# Editing a minibinder against FliS

The target was the flagellar secretion chaperone FliS from Gammaproteobacteria.

Target sequence: MYNARVKNYQKEALKTRVAGADRYEIIQMLMAGAVEKMVLAKVSIEKRHLEAKAEHISKASAILEALRGCLDFEVGGEVTENLYALYSYMIDRLLDASIQNDPAIIDEVSNLLKEIKSAWDAIPVDVRQQTLNDNGADANVG

Starting binder sequence: ETPEEVVERLLGLGAKLPFPLLLAVINAFQILVLLAGVDSEELIERIIRFLKRALEENDYSPEERRTVERAIRFFKRARERARRRRERRERQ

The predicted pose of the binder on its target:
Amino acid sequence: MYNARVKNYQKEALKTRVAGADRYEIIQMLMAGAVEKMVLAKVSIEKRHLEAKAEHISKASAILEALRGCLDFEVGGEVTENLYALYSYMIDRLLDASIQNDPAIIDEVSNLLKEIKSAWDAIPVDVRQQTLNDNGADANVG
Amino acid sequence: ETPEEVVERLLGLGAKLPFPLLLAVINAFQILVLLAGVDSEELIERIIRFLKRALEENDYSPEERRTVERAIRFFKRARERARRRRERRERQ
């Protein structure tokens, strides 16, 4: 577009979503993506397609590294330390799965992540928005 | 699935768990209590009992045991905060 006022309006709306529910949704999408890449890695092992397996495991590991990097903003202290250790364990185990071509190790990592994801997915949308309002120091009534 | 229903399901896993899985469960409980708003004193007490049972039923390393003990202290503090909020409401 064309009109600077329209672009500015859209930018402000996107900024609000990024500061709120989009942050939680981004983490949800990262977790879902990591699970998906693990599924694809298992299928690649079964089909003996080693290049695809390596790519899918590399992607899953990169997503877990991104989740590990997000910890300072979402949960503090002890929770952050425990999640950091758990994501690190998952990354190391995915390397083991790739070296051994062992889909059971992928299942182990996938199950660990799914337990965390189930809690994250259960955060109510209105609670997510309430937390943002409190943290943002935004007195906007709404 | 509500946050409380997730807590109930996780409590149903049983306490004899390999440490990585227990750690994932601890993290899930912490997310539910810290971020999802679970503040039932009863549910938090059941989480504490679950973790104490895990210490009894598993041969965790000293470092792993310290991690579980720190988590128990986290939930004891959460239980106390929930109790104080309830008591303030009841003093009306």

All structures and binding effects described here were predicted by computation, not measured in a laboratory.

## E1V and Q30R

Binder E1, at the chain's start, only grazed target A122, while Q30 in helix 2 hydrogen-bonded to target E78 and lay against V79. With E1V and Q30R, the predicted grip on the target loosened greatly. The variant could not be placed reliably, and the starting sequence remained the working design. Q30's closer involvement made it the likelier cause, but the edits were not separated.

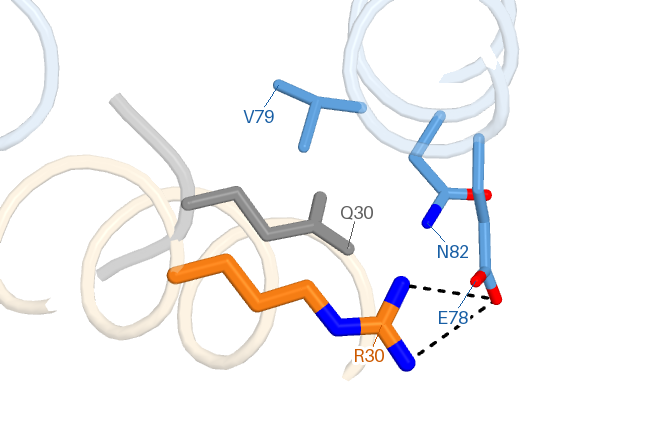
Q30R near target E78, V79 and N82, with the old side chain gray, the new one orange and target residues blue. Each close-up shows one of several predicted models, with close polar atoms joined by dashes; only those that persist from model to model count as bonds in the text.

## P20G

Binder P20, in helix 2, rested against target Y89 and L112. The P20G change seemed to hurt predicted binding badly and was dropped. No dependable arrangement of the complex emerged. Glycine lacks proline's nonpolar ring and frees the backbone, so both packing and rigidity may have suffered.

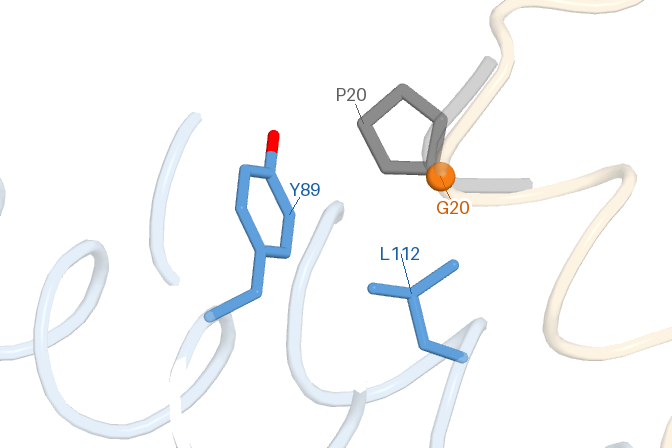
P20G near target Y89 and L112.

## I31Y

Binder I31, in helix 2, contacted target A119, W120 and I123. I31Y gave a looser predicted binder than the working design and was rejected. Tyrosine kept A119 and W120 and reached target L83 and I116, but left I123. Binder Q30 also lost its hydrogen bond to target E78, and binder P3 and N27 lost packing against target P124 and N82, respectively. The larger ring probably shifted the binder out of its fit.

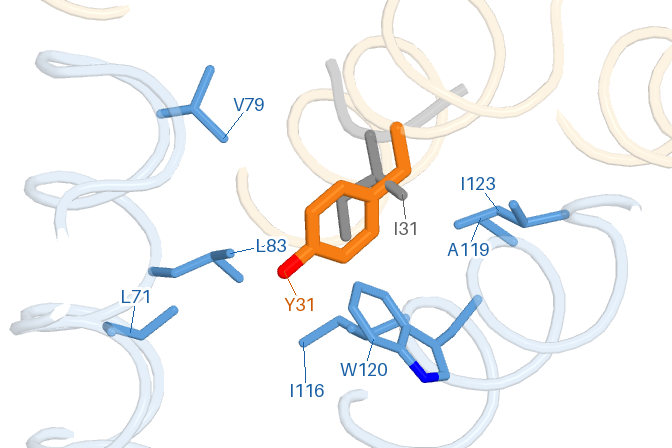
I31Y among target L83, I116, A119, W120 and I123.

## A36F

Binder A36, in helix 2, lay against target I123. For A36F, the predicted result was a large loss relative to the working design, so alanine stayed. The model found no convincing way to seat this variant. A site that held a methyl group may have had no room for an aromatic ring.

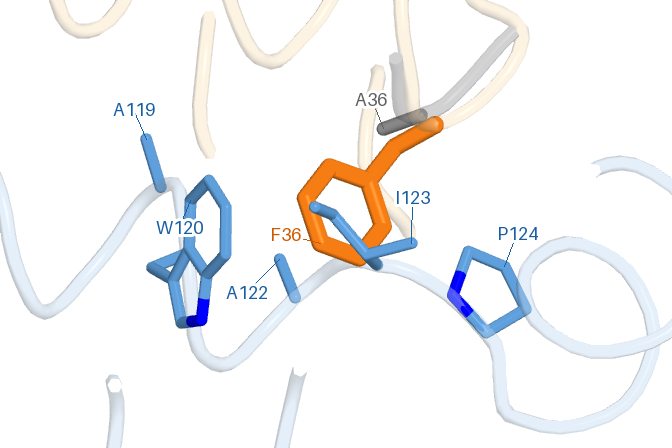
A36F laid onto the earlier design's pose, near target A122, I123 and P124.

## E1T and A71R

Binder E1 brushed target A122, and A71 in helix 4 formed a backbone hydrogen bond with target E78. With E1T and A71R, the modelled grip loosened sharply, and neither edit was kept. The binder's position became uncertain. Arginine might seem suited to a nearby glutamate, but its bulk could have obstructed a close backbone approach. A contribution from E1T could not be excluded.

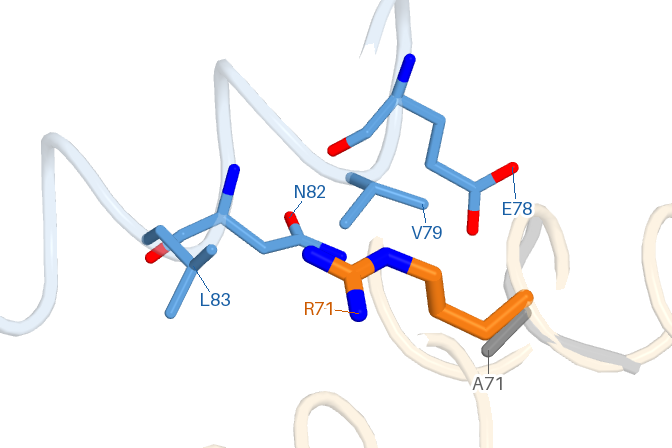
A71R laid onto the earlier design's pose, near target E78, V79, N82 and L83.

## F29M and L35I

In binder helix 2, F29 had no consistent contact with the target, whereas L35 touched target W120 and I123. Together, F29M and L35I seemed to help predicted binding, and both entered the working design. M29 also lacked a lasting contact, and I35 touched I123 but not W120. Elsewhere, binder V6 met target S118, binder A24 met target L86, and binder N27 hydrogen-bonded to the backbone of target V79. The helix may have settled more favorably, though neither edit could be credited alone.

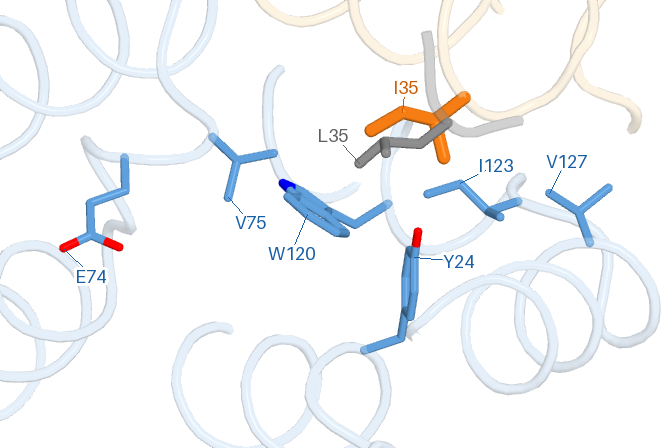
L35I near target Y24, W120, I123 and V127.

## L21K

Binder L21, in helix 2, leaned on target L112. L21K produced a tighter predicted binder and became the working design. Lysine kept the L112 contact and formed a salt bridge with target E115. Binder L10 and A28 also reached E115, while binder V6, P20 and A24 lost contact with target S118, L112 and L86, respectively. A side chain with a polar end probably suited this border between nonpolar and acidic surface better than leucine did.

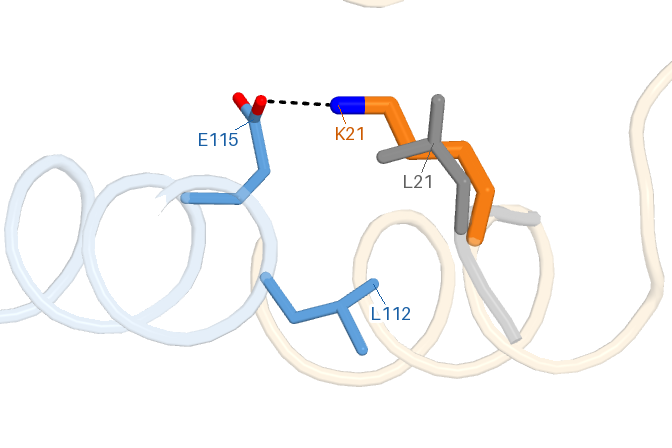
L21K beside target L112 and E115.

## R77N

Binder R77, in helix 4, only skimmed target E78. For R77N, predicted binding was about level with the working design, and the edit was not adopted. Asparagine made no persistent contact with the target. The arginine had apparently contributed little, despite its complementary charge.

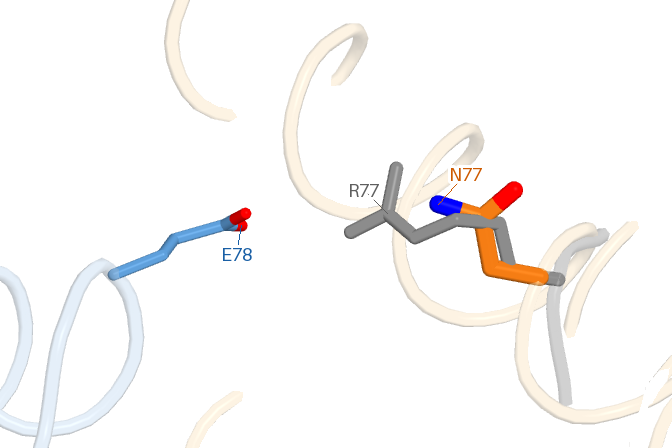
R77N near target E78.

## R70K

Binder R70, also in helix 4, had marginal contact with target E78. With R70K, the predicted grip neither tightened nor loosened appreciably, so arginine remained. Lysine lay against E78 and formed a salt bridge with target E81. Exposed charge pairs often yield little because both partners must give up water, which may have been the case here.

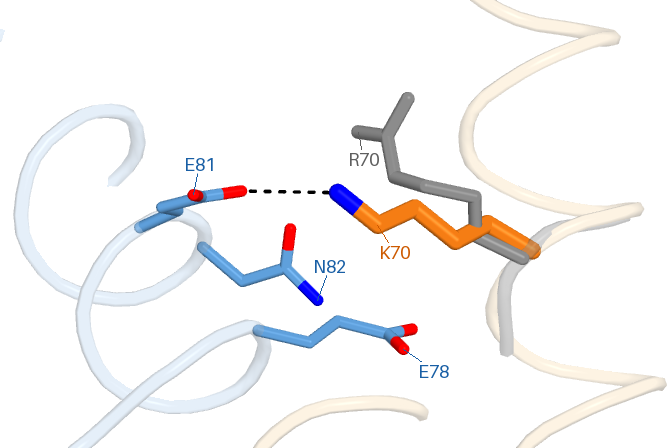
R70K near target E78, E81 and N82.

## L10R

Binder L10, in helix 1, rested against target E115. The L10R change seemed to hurt predicted binding severely and was discarded. No trustworthy model of the complex resulted, despite the prospect of pairing opposite charges. Leucine may have supported the binder's own helix packing, a role poorly filled by a long, charged side chain.

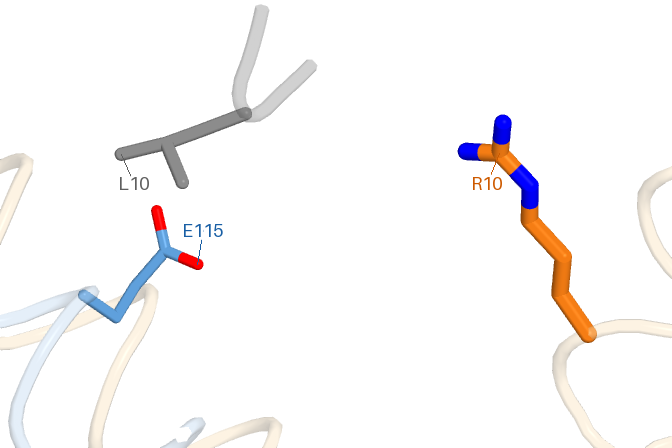
L10R laid onto the earlier design's pose, near target E115.

## N27I

By this stage, binder N27 in helix 2 touched target N82, L83 and I116 and hydrogen-bonded to the L83 backbone. N27I was predicted to bind more tightly than the working design and was carried forward. Isoleucine gave up the hydrogen bond, kept those neighbors and added target L86. Binder P20 regained target L112, and binder F74 reached target E78. In this largely hydrophobic patch, burying a nonpolar side chain was probably worth more than the hydrogen bond.

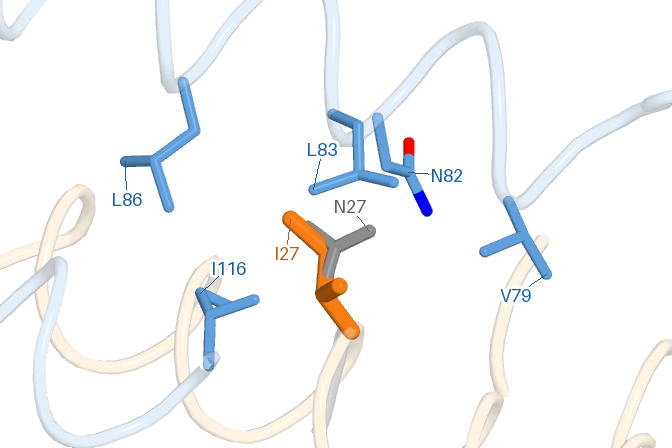
N27I among target V79, N82, L83, L86 and I116.

## I35V

Binder I35 now touched target I123, D138 and V141. The predicted result for I35V was near parity with the working design, which stayed unchanged. Of those partners, the shorter valine retained only I123, and binder F74 lost its contact with target E78. The contacts near the target's C-terminus therefore appeared dispensable.

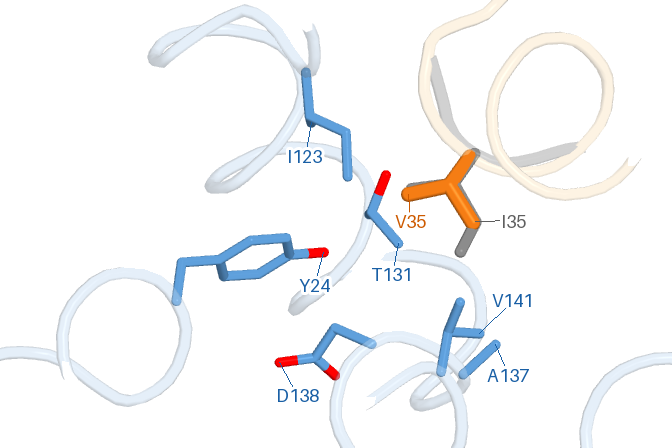
I35V near target I123, D138 and V141.

## K21N and I35V

Binder K21 contacted target L112 and paired with E115, while binder I35 touched target I123, D138 and V141. With K21N and I35V, the modelled grip stayed much the same, and the pair was not retained. N21 kept L112 without the salt bridge, and V35 again held only I123. Since I35V alone had changed little, the salt bridge seemed inessential. The earlier benefit of L21K may have come more from polarity than from charge.

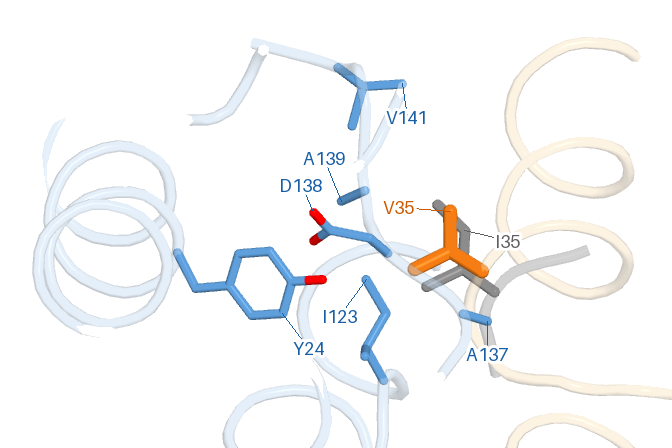
I35V, from the variant also carrying K21N, near target I123, D138 and V141.

## L10I

Binder L10 lay against target E115. The L10I change seemed to do little to predicted binding, and leucine was kept. Isoleucine preserved the contact, and binder A24 and V25 also reached E115. Together with L10R, this suggested that a medium-sized nonpolar residue mattered more than its exact branching.

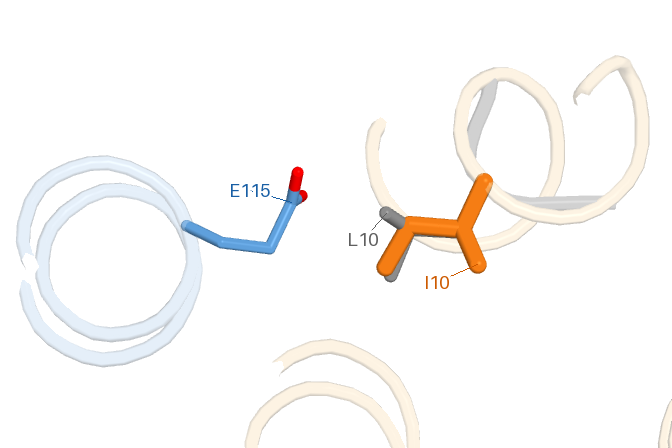
L10I beside target E115.

## A36S

Binder A36 sat against target I123. A36S was predicted to bind about as tightly as the working design and did not replace it. Serine made only glancing contact with target A122, I123 and P124. Alongside A36F, this suggested that the position mainly needed to stay small.

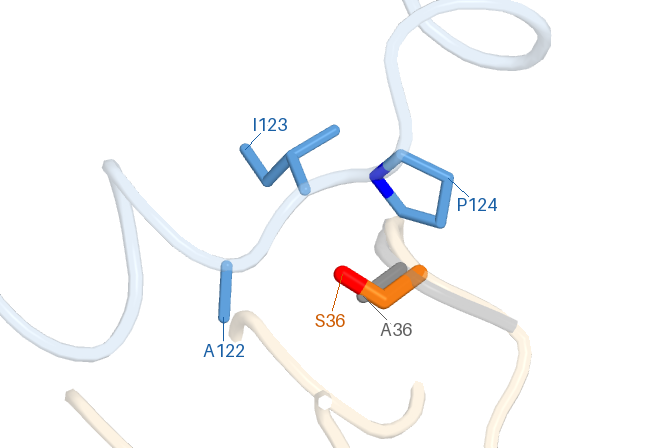
A36S near target A122, I123 and P124.

## R70H

Binder R70 lightly touched target E78. For R70H, predicted binding again came out near parity, and the working design stood. Histidine also only grazed E78. Binder R77 gained a salt bridge to that glutamate, while binder Q30 and A71 lost their hydrogen bonds to it. E78 seemed able to exchange polar partners at little net cost.

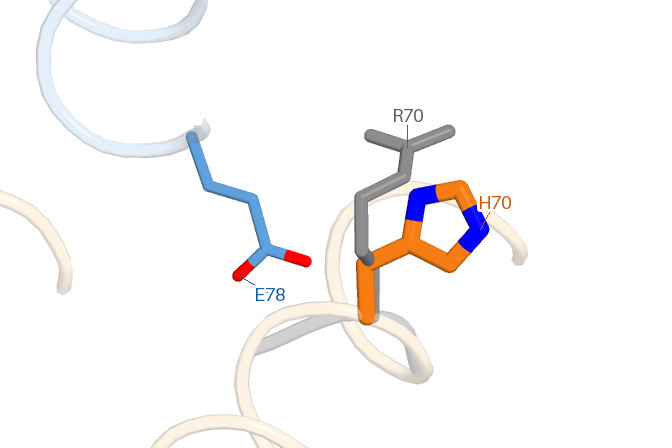
R70H near target E78.

## T2I

Binder T2, in the N-terminal loop, brushed target A122. With T2I, the predicted grip was essentially unchanged, and threonine stayed. Isoleucine made the same faint contact, probably lying too far out for its added nonpolar surface to be buried.

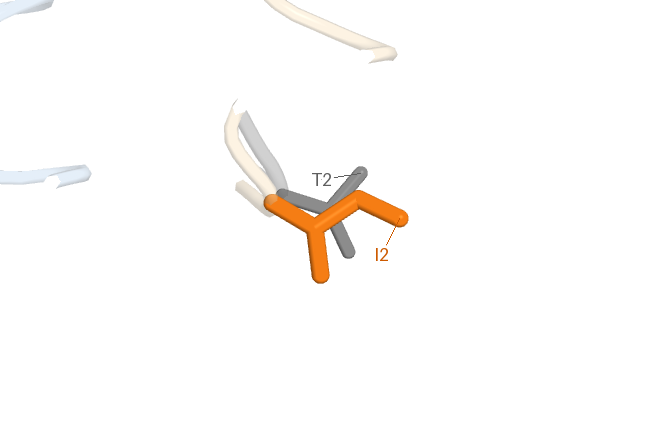
T2I, with no target residue close enough to be drawn.

## Q30R and L32F

In binder helix 2, Q30 hydrogen-bonded to target E78 and N82 and touched V79, while L32 contacted target A119. Q30R and L32F together seemed to hurt predicted binding greatly, and both were rejected. R30 kept all those partners and formed a salt bridge with E78, and F32 added target A122. Binder A24 shifted from target L112 to E115, and binder I35 reached target T131. Binder A36 lost target I123, and binder A71 lost its backbone hydrogen bond to target E78.

The contacts alone did not explain so large a loss, although the bulkier side chains may have disturbed the fit. Both variants containing Q30R fared badly, but that edit was never tested alone.

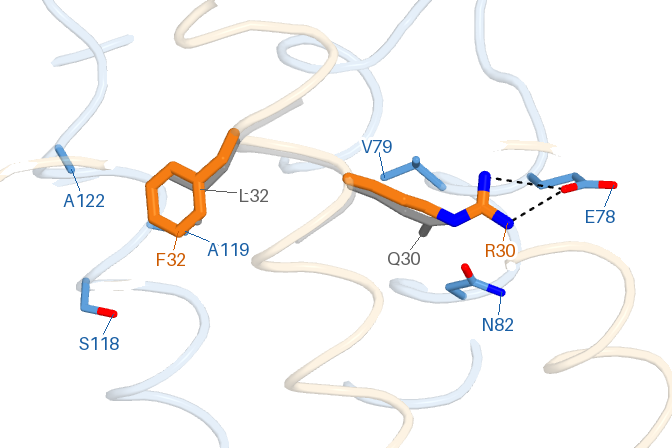
Q30R and L32F near target E78, V79, N82, A119 and A122.

## The final design

The best design carried L21K, N27I, F29M and L35I, and was predicted to bind far better than the starting sequence, with a confidently modelled interface.

Final binder sequence: ETPEEVVERLLGLGAKLPFPKLLAVIIAMQILVLIAGVDSEELIERIIRFLKRALEENDYSPEERRTVERAIRFFKRARERARRRRERRERQ

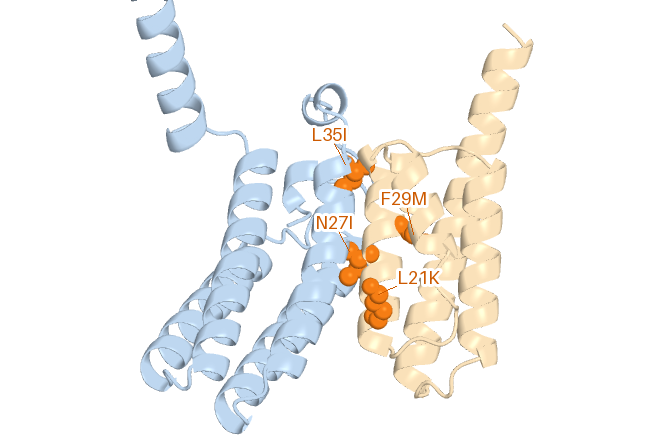
The final complex, with the target pale blue, the binder pale orange and the side chains that differ from the start as orange spheres.

## What the predictions favored against FliS

Binder helix 2 carried most of the interface, and the predictions favored nonpolar side chains of moderate size along it. Isoleucine suited position 27, against target L83, L86 and I116, and position 31, against target A119, W120 and I123. Isoleucine or valine served at 35, beside target I123. Proline was preferred to glycine at 20, against target Y89 and L112. Binder L23, A24 and L32 completed this face but were never edited individually.

Near target E115, the predictions favored a polar residue, lysine or asparagine, at binder position 21, but leucine or isoleucine at 10. Position 36 suited a small residue, alanine or serine. Near target E78, binder Q30 and A71 were the safer choices, although their replacements were tested only in pairs with other edits. Binder positions 2, 70 and 77 tolerated the edits tried without benefit.

The predictions disfavored aromatic bulk at binder positions 31 and 36, and every variant that introduced arginine at 10, 30 or 71. Close nonpolar fit appeared to be a better guide than the addition of salt bridges.